# Side-chain swaps in an antibody Fv against a bacterial PPC domain-containing protein

The starting design was an antibody Fv modelled against a bacterial PPC domain-containing protein. All structures and binding effects described here were computed, not measured.

Target sequence: MLNYEFKKIKDTYILRLNKGAEIIQSIKDFCNENNIKTGTVQGIGAVNSATFGFFNPENKKYQERTFSDPREITSLLGNITTKNGEIYLHLHMNTSGADYNTIGGHLISATISLTGEIFITQIDTAIERFHDENTGLNLFKF

Starting design: VH: EVKLEESGGGLVQPGGSMKLSCVASGFNMDYFNINWVRQSPEKGLEWVAEIINFDGRIVTYYAESVKGRFTISSDKSKRSVYLQMNNLRAEDTGIYFCSLRREGVTYWGQGTLVTVSS VL: QAVVTQESALTTSPGETVTLTCRSSTGAVRGNYYLNWVQEKPDHLFTGLIGGTSIRAPGVPARFSGSLIGDKAALTITGAQTDDEAIYFCALWIGKAWVFGGGTKLTVL

Predicted starting complex, target first:
């Protein structure tokens, strides 16, 4: 079974991620297969596993947590750029569970439990990222 | 399943150099917190160095006893973390472990022995 | 220079509850991302048990639990078993360094 199906209209791709697809890898694969190097990502859907990360600015350590209960994706937002010529995804996601509490953050990985409904808008330009020593982040390069 | 496998240990003379490798699987190389920890009869467990990768944000920390002599690094394509050890001293002798911290919990390899002796 | 102190040895019996503690010379132990517990068995076999204050590693039996008690971290084994005989280390993140305690040798007779 394919991880995704899509339709393209002008510079917009309408994507359905199928059950069992991992969101980050599926969008990376899609962008590589369709030569999308710069763009925006937005979507909703449902997951049964989601791993979020947080970089703590006080101690400069990172933490991650995985939630394995069924959750609604209330927002999936981010962008597509390149770093060293390779696709670089930066996605954040919010979810809600059966208790309607919201949990989210920097998306490390998540698995689609029912469907993922995603729009990707391709931007016809090149945006590279560079490693900034001051912040330690991969910043947009203009 | 997380798996860690250290290599590169052996016998080295004081003042010498050695590079340890840690091959790692079962987790995403874009997000990790990996430490080198050593064990000796005299000092027990001693933390040596840490490398953190958070989506390309690289942070390293070193124990004061090794700062300036040891360098921790990673190579994503080889799923490896390295410890370059220079100007080795007798007190650097011990079993060196690669340890992954994931969701607060640590995962450990089997260790590689480093002996610094004349 | 931070020092992390643990009991050097404790003895218990099968079925008993035993609590190991971990104290920092710099003040109250912080939980979460500043603390963890590790078990050592022969021959230098290390297993992470508890992450942070109380997060049990996958596959670690429910009889192991972590907590904060006053200024200390605590590892409690409820209903100790003979194969729980091991050395138990805590590690604390203090001042940009991980500092291990000296380890507690737990004997189960």
């Amino acid at each position: 079974m394919l991880n995704y199906e899509f339709k393209k209209i002008k510079d917009t791709y309408i994507l359905r991620l199928n059950k069992g697809a991992e969101i980050i890898q599926s969008i990376k694969d899609f962008c590589n297969e369709n030569n999308i190097k710069t763009g925006t990502v937005q979507g909703i859907g449902a997951v049964n596993s989601a791993t979020f990360g947080f970089f703590n600015p006080e101690n400069k350590k990172y933490q991650e947590r995985t939630f394995s209960d069924p959750r609604e994706i209330t927002s999936l937002l981010g962008n597509i750029t390149t770093k060293n010529g390779e696709i670089y995804l930066h996605l954040h996601m919010n979810t809600s569970g059966a208790d309607y509490n919201t949990i989210g953050g920097h998306l490390i990985s998540a698995t689609i439990s029912l469907t993922g409904e995603i729009f990707i808008t391709q931007i016809d330009t090149a945006i590279e990222r560079f490693h900034d020593e001051n912040t330690g982040l991969n910043l947009f390069k203009f | 399943e997380v798996k860690l496998e250290e290599s590169g240990g052996g016998l080295v003379q004081p003042g010498g150099s050695m590079k340890l490798s840690c091959v790692a699987s079962g987790f995403n190389m874009d997000y990790f917190n990996i430490n080198w920890v050593r064990q000796s009869p005299e000092k027990g467990l001693e933390w040596v160095a840490e490398i953190i990768n958070f989506d390309g944000r690289i942070v390293t920390y070193y124990a004061e006893s090794v700062k300036g002599r040891f360098t921790i690094s990673s190579d994503k394509s080889k799923r490896s973390v390295y410890l370059q050890m220079n100007n080795l001293r007798a007190e650097d002798t011990g079993i060196y472990f690669c340890s992954l911290r994931r969701e607060g919990v640590t995962y450990w390899g089997q260790g590689t022995l480093v002996t610094v002796s004349s | 220079q931070a020092v992390v102190t643990q009991e050097s040895a404790l003895t218990t019996s099968p079925g008993e509850t035993v609590t190991l503690t971990c104290r920092s010379s710099t003040g109250a132990v912080r939980g979460n991302y500043y603390l963890n517990w590790v078990q050592e068995k022969p021959d230098h076999l290390f297993t992470g048990l508890i992450g942070g204050t109380s997060i049990r590693a996958p596959g670690v039996p429910a009889r192991f639990s972590g907590s904060l008690i006053g200024d200390k971290a605590a590892l409690t084994i409820t209903g100790a078993q003979t194969d729980d005989e091991a050395i138990y280390f805590c590690a604390l993140w203090i001042g940009k360094a991980w500092v291990f305690g000296g380890g507690t040798k737990l004997t189960v007779l």

Antibody residues are marked HC (heavy chain) or LC (light chain), and unmarked residues are the target's. Numbering runs sequentially along each chain.

The Fv sat mainly on the target's strands. HC CDR-H2 covered Phe55, Tyr62 and Tyr88, while CDR-H1 reached His106, Ile108 and the helical Lys28. CDR-H3 lay along Glu64 to Thr66, and the LC met Asn59, Lys61 and Gln63. Each trial was compared with the parent sequence, the best design up to that point.

## Trial 1: valine in place of HC Asp55

HC Asp55, in CDR-H2, rested against Tyr88 and hydrogen-bonded to it, while its backbone bonded to Tyr88 and Asn138. The sequence containing valine was predicted to bind the target far more loosely. It could not be placed reliably, so its contacts were unknown. Valine cannot make side-chain hydrogen bonds, and its branching may have strained the loop.

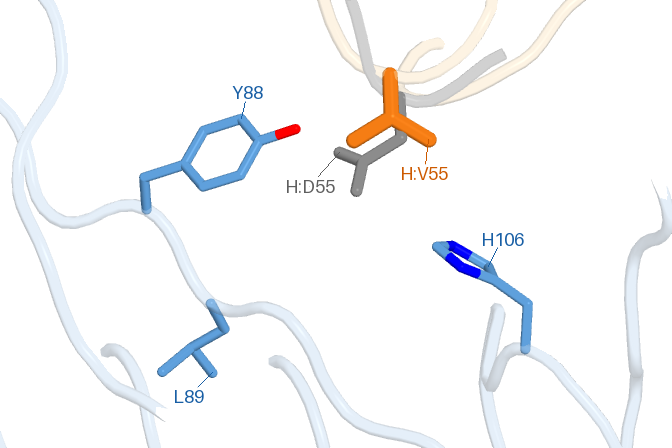
Valine in place of HC Asp55, overlaid on the parent's pose near Tyr88, Leu89 and His106, with the old side chain gray, the new one orange and target residues blue. These views use one predicted model apiece and draw its polar contacts as dashes; the description keeps to bonds found in a majority of the models.

## Trial 2: glutamine in place of HC Glu103

HC Glu103, in CDR-H3, lay along Glu64, Arg65 and Thr66 and hydrogen-bonded to the side chain and backbone of Thr66, despite the nearby like charge of Glu64. The glutamine variant was predicted to be a worse binder than the parent sequence, and its position was uncertain. The carboxylate's bonds to Thr66 may have been worth more than relief from that repulsion.

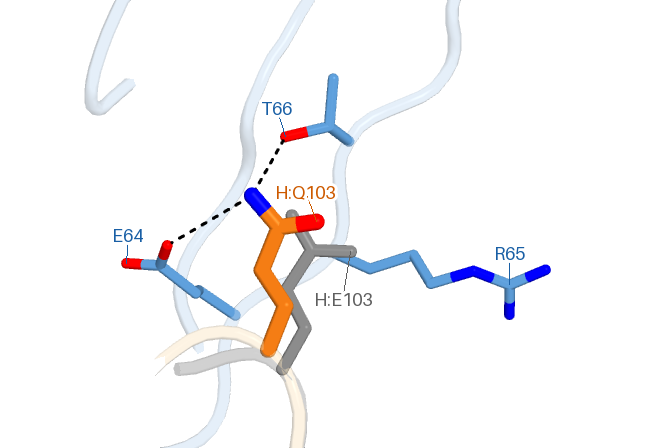
Glutamine in place of HC Glu103, beside Glu64, Arg65 and Thr66.

## Trial 3: lysine in place of HC Asp30

HC Asp30, in CDR-H1, formed a salt bridge with Lys28. With lysine there, the predicted affinity fell. No dependable binding geometry emerged, but the swap probably turned an attractive charge pair into a repulsive one.

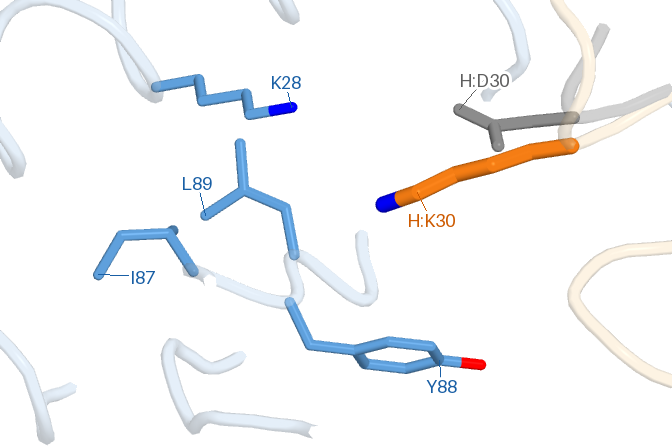
Lysine in place of HC Asp30, with Lys28, Ile87, Tyr88 and Leu89.

## Trial 4: glycine in place of HC Phe54

The ring of HC Phe54, in CDR-H2, nestled against the target's Gly53, Phe54, Phe55, Tyr62 and His106. The modelled interaction with the glycine variant suffered greatly, and its placement was unresolved. Removing the ring presumably left this aromatic patch uncovered and made the loop more flexible.

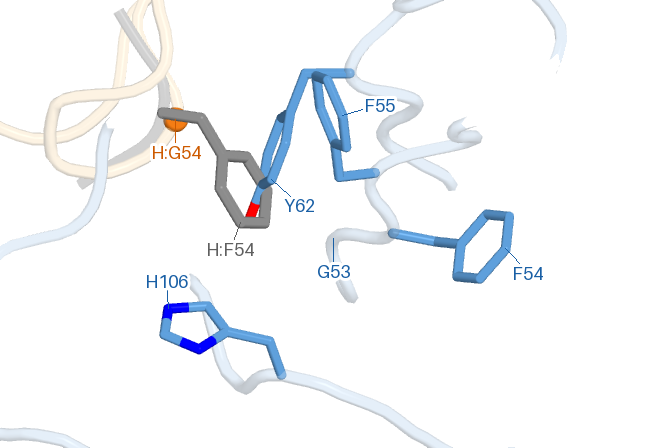
Glycine in place of HC Phe54, with the target's Gly53, Phe54, Phe55, Tyr62 and His106.

## Trial 5: valine in place of HC Gly56

HC Gly56, in CDR-H2, only grazed His131 and Asn138. The sequence containing valine was predicted to bind more loosely, with no trustworthy fit. A branched, nonpolar side chain may have suited neither the loop's shape nor its polar surroundings.

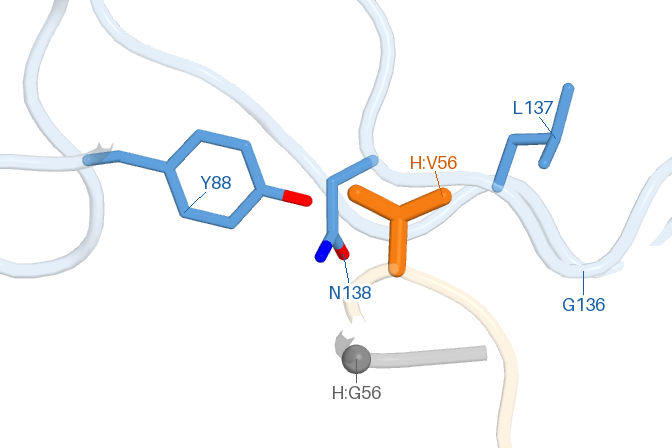
Valine in place of HC Gly56, overlaid on the parent's pose near Tyr88, Gly136, Leu137 and Asn138.

## Trial 6: valine in place of HC Ile52, arginine in place of HC Gly56

HC Ile52, also in CDR-H2, leaned on Lys61 and Tyr62, and HC Gly56 skimmed His131 and Asn138. This variant was computed to be a worse binder than the parent sequence. Its contacts could not be established, and the loss could not be assigned to either swap.

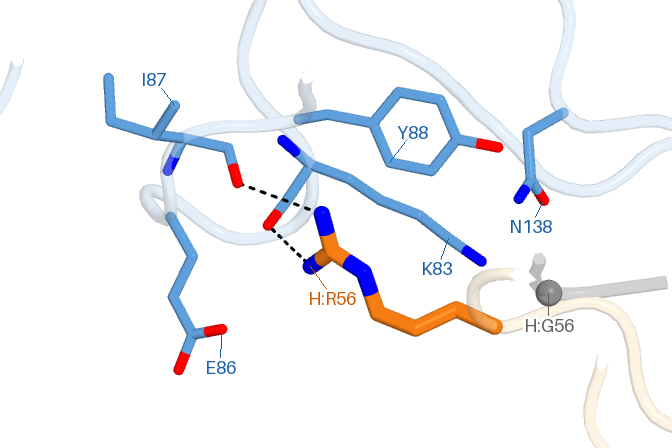
Arginine in place of HC Gly56, with Lys83, Glu86, Ile87, Tyr88 and Asn138.

## Trial 7: glycine in place of HC Glu103

This swap removed the side chain that ran along Glu64 and Arg65 and bonded to Thr66. With glycine, the predicted affinity fell sharply, and the model settled on no clear arrangement. Glutamine had cost less, suggesting that the side chain's length and polar tip contributed even without a charge.

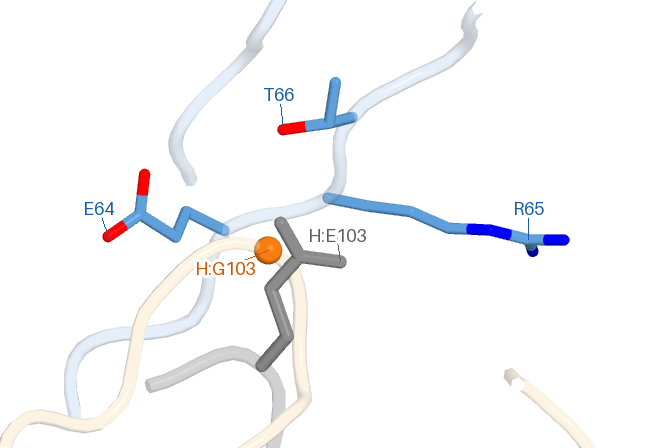
Glycine in place of HC Glu103, beside Glu64, Arg65 and Thr66.

## Trial 8: lysine in place of HC Glu103

Here the acid bonded to Thr66 became a base, opposite in charge to Glu64. The computed interaction suffered badly, and the variant's placement was doubtful. Lysine's charged tip cannot accept hydrogen bonds and might have been repelled by Arg65. Together, the swaps here pointed to a preference for a hydrogen-bond acceptor, ideally an acidic one.

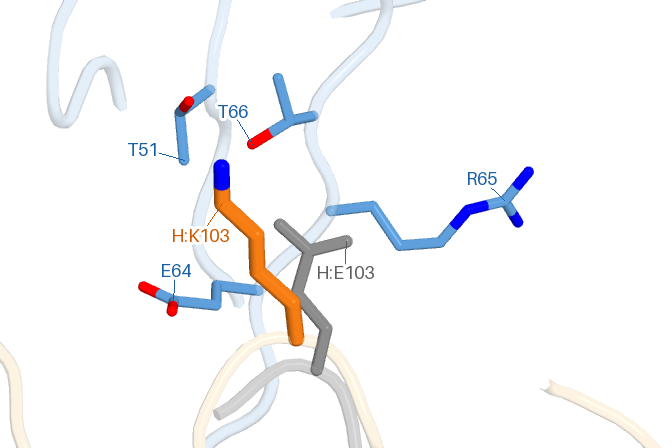
Lysine in place of HC Glu103, overlaid on the parent's pose near Thr51, Glu64, Arg65 and Thr66.

## Trial 9: tryptophan in place of HC Tyr31, isoleucine in place of HC Arg57

HC Tyr31, in CDR-H1, hydrogen-bonded to His106 and pressed against it and Ile108. HC Arg57, in CDR-H2, stretched over Phe55, Gly136 and Leu137 and bonded to the Gly136 backbone. The sequence containing both swaps was predicted to bind far more loosely, without a credible pose. Each removed a hydrogen-bonding group, but their effects could not be separated.

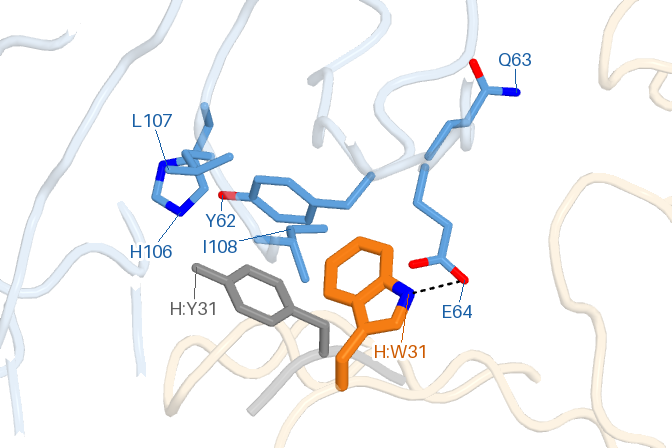
Tryptophan in place of HC Tyr31, with Tyr62, His106 and Ile108 among the surrounding residues.

## Trial 10: lysine in place of HC Asp30, asparagine in place of HC Gly56

HC Asp30 paired with Lys28, whereas HC Gly56 hardly met the target. The variant was predicted to be a far worse binder than the parent sequence. Lysine alone had cost less, so asparagine probably added to the loss, although no reliable structure showed how.

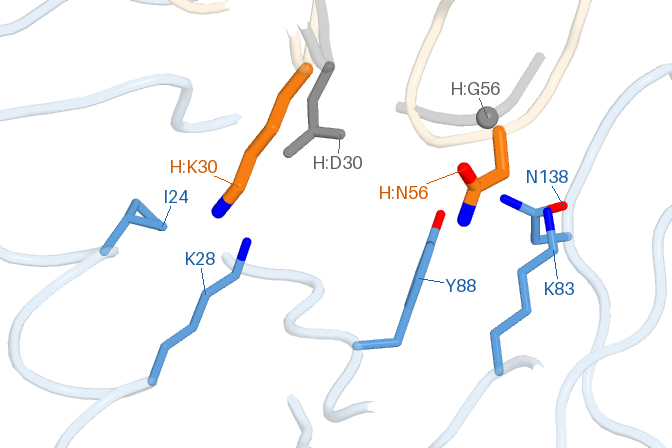
Asparagine in place of HC Gly56 and lysine in place of HC Asp30, overlaid on the parent's pose near Lys28, Lys83, Tyr88 and Asn138.

## Trial 11: proline in place of LC Tyr34

LC Tyr34, in CDR-L1, hydrogen-bonded to Asn59 in a target loop. With proline, the predicted affinity dropped steeply, and the binding mode was unclear. Proline lacks tyrosine's reach and hydroxyl, and it may also have distorted CDR-L1.

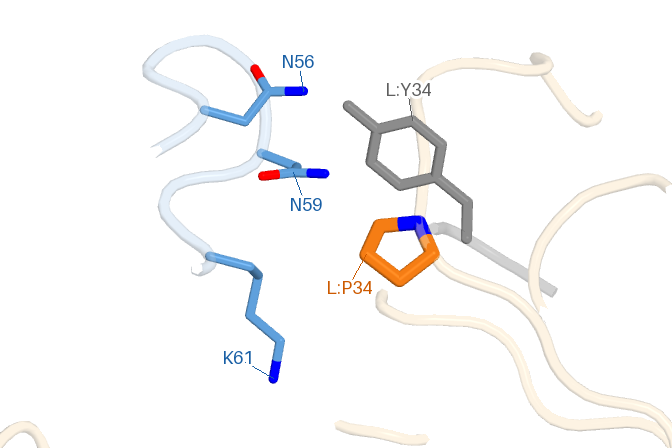
Proline in place of LC Tyr34, near Asn56, Asn59 and Lys61.

## Trial 12: aspartate in place of HC Asn53

HC Asn53, in CDR-H2, just brushed Tyr62. The modelled interaction with the aspartate variant suffered severely, leaving no convincing fit. So little direct contact did not explain the loss; the asparagine may have supported the loop's own shape.

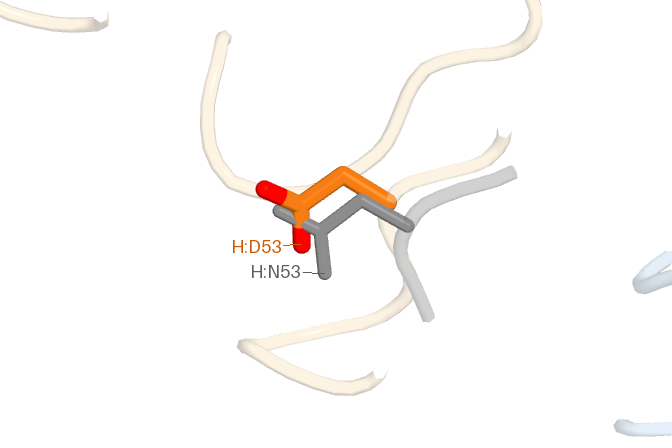
Aspartate in place of HC Asn53, with no target residue close enough to be drawn.

## Trial 13: aspartate in place of HC Phe54, proline in place of HC Arg102

HC Phe54 covered the patch around Phe55, Tyr62 and His106, and HC Arg102, in CDR-H3, formed a salt bridge with Glu64. The sequence containing both swaps was predicted to bind far more loosely and could not be positioned with confidence. Losing the ring was a plausible cause, as with glycine, but the lost salt bridge or proline's rigidity could have contributed.

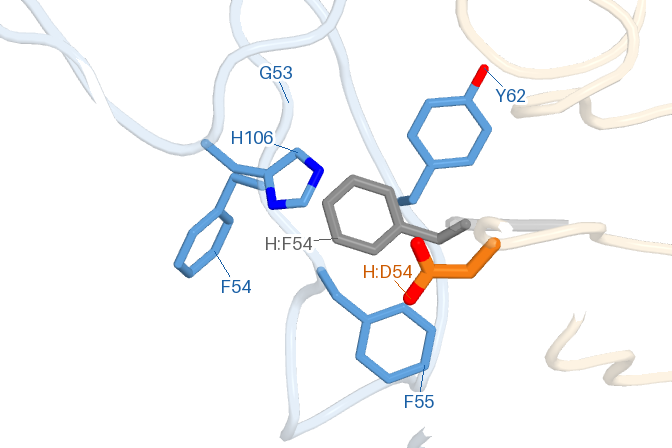
Aspartate in place of HC Phe54, overlaid on the parent's pose near the target's Phe55, Tyr62 and His106.

## Trial 14: arginine in place of HC Gly56, serine in place of HC Arg57

HC Gly56 lay at the edge of His131 and Asn138, while HC Arg57 covered Phe55, Gly136 and Leu137 and bonded to the Gly136 backbone. This variant was predicted to be a far better binder than the parent sequence, and both swaps were carried forward.

HC Arg56 formed a salt bridge with Glu86, and its backbone hydrogen-bonded to Lys83. HC Ser57 kept the bond to Gly136 and added one to His131. HC Phe54 shifted from the target's Gly53 and Phe54 toward Leu137, HC Val59 lost touch with Phe55, and LC Tyr34 gained a bond to Asn56.

Unlike valine or asparagine, arginine offered the length and charge to pair with Glu86. Yet it had not helped in trial 6, alongside HC Val52 and HC Arg57. The smaller serine may have made room or relieved repulsion between adjacent arginines, so the credit belonged to the pair.

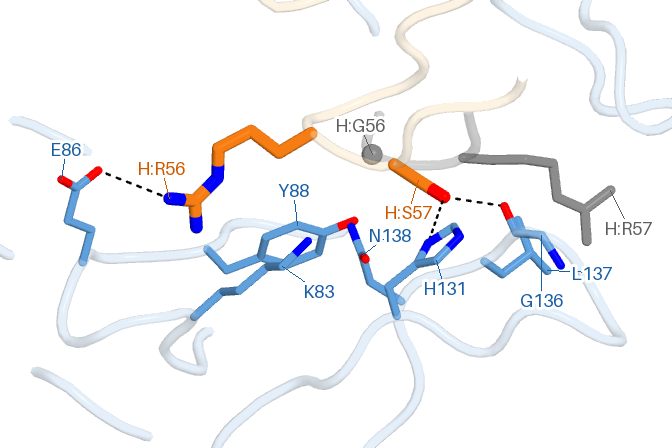
Arginine in place of HC Gly56 and serine in place of HC Arg57, with Lys83, Glu86, His131, Gly136 and neighbouring residues.

## Trial 15: tyrosine in place of HC Ile58

HC Ile58, in CDR-H2, made only glancing contact with His131. With tyrosine, the predicted affinity rose, and this variant became the parent sequence. The new ring was just as peripheral, but HC Arg56 gained a hydrogen bond to the Lys83 backbone and HC Tyr61 settled against Lys61. The benefit was probably indirect, through a small adjustment of the loop.

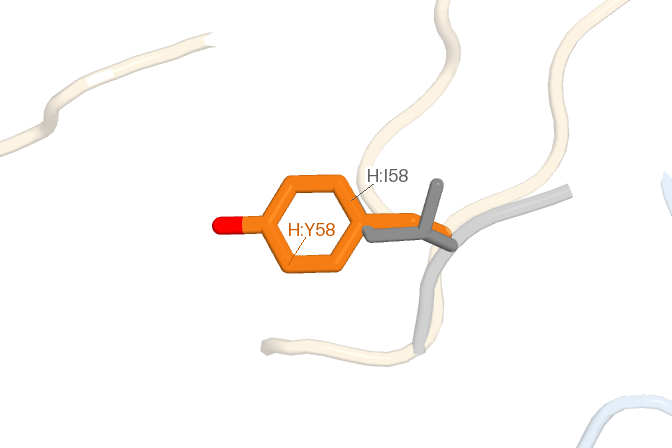
Tyrosine in place of HC Ile58, with no target residue near enough to appear.

## Trial 16: valine in place of HC Ile52

HC Ile52 rested on Lys61 and Tyr62. The modelled interaction benefited from valine, and the swap was kept. Valine touched the same residues, so the contacts did not explain the gain; a smaller nonpolar group may simply have fitted more comfortably. The same swap had been part of the predicted loss in trial 6, suggesting that its neighbours mattered.

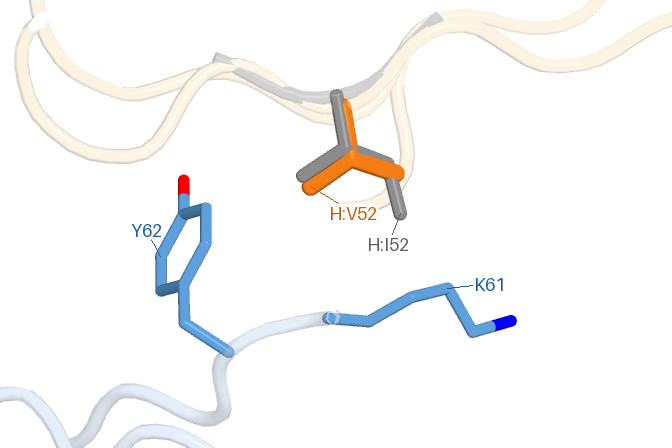
Valine in place of HC Ile52, against Lys61 and Tyr62.

## Trial 17: serine in place of HC Val52

HC Val52 made nonpolar contact with Lys61 and Tyr62. The sequence containing serine was predicted to bind more loosely, so valine stayed.

Serine still touched Lys61 but traded packing against Tyr62 for a hydrogen bond to its backbone. HC Phe32 lost its backbone bond to Tyr62, and HC Asp30 lost its salt bridge with Lys28. HC Glu50 and HC Val59 closed in on Lys61, while HC Glu103 approached the like-charged Glu64. The new hydrogen bond apparently did not repay what it displaced.

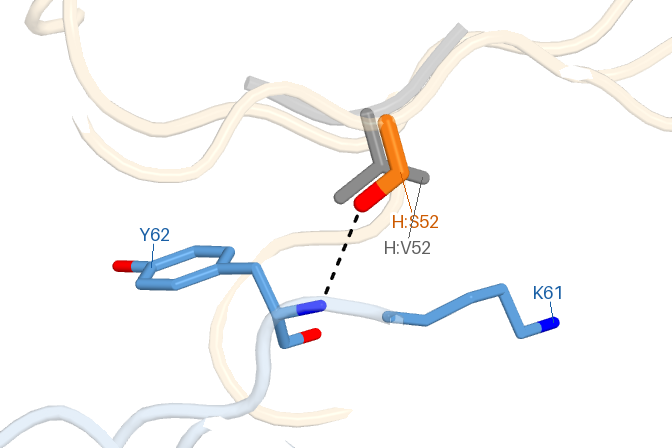
Serine in place of HC Val52, against Lys61 and Tyr62.

## The final design and the target's preferences

The best design overall came from trial 16 and carried HC Val52, HC Arg56, HC Ser57 and HC Tyr58, all in CDR-H2. It was predicted to bind far better than the starting design, with a confidently modelled interface.

Final design: VH: EVKLEESGGGLVQPGGSMKLSCVASGFNMDYFNINWVRQSPEKGLEWVAEIVNFDRSYVTYYAESVKGRFTISSDKSKRSVYLQMNNLRAEDTGIYFCSLRREGVTYWGQGTLVTVSS VL: QAVVTQESALTTSPGETVTLTCRSSTGAVRGNYYLNWVQEKPDHLFTGLIGGTSIRAPGVPARFSGSLIGDKAALTITGAQTDDEAIYFCALWIGKAWVFGGGTKLTVL

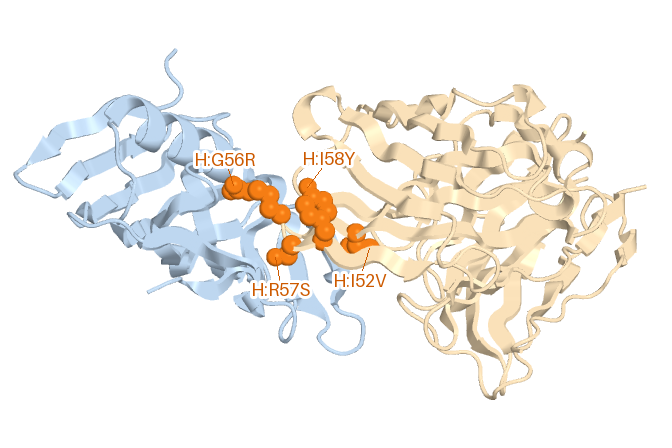
The whole final complex, with the target pale blue, the binder pale orange and side chains that differ from the start as orange spheres.

The predictions favored an aromatic ring at HC 54 against Phe55, Tyr62, His106 and Leu137, and a compact nonpolar side chain at HC 52 against Lys61 and Tyr62. Around these, they favored acids: HC Asp30 facing Lys28, HC Asp55 beside Tyr88 and HC Glu103 bonding to Thr66. HC Arg56 reached Glu86 and was favored together with the small, polar HC Ser57, which bonded to Asn138 in the final model.

Tyrosines supported the rim, with HC Tyr31 on His106 and Ile108 and LC Tyr34 bonding to Asn56 and Glu58. HC Asn53 and HC Tyr58 appeared to matter despite scant target contact. Salt bridges from HC Glu50 to Lys61 and from LC Arg30 to Glu58 were also modelled, but never tested.

The predictions argued against reversing the charge at HC 30 or HC 103, neutralizing HC 103, and reducing HC 54 or HC 103 to glycine. They also disfavored valine at HC 55 or HC 56, serine at HC 52, aspartate at HC 53 and proline at LC 34.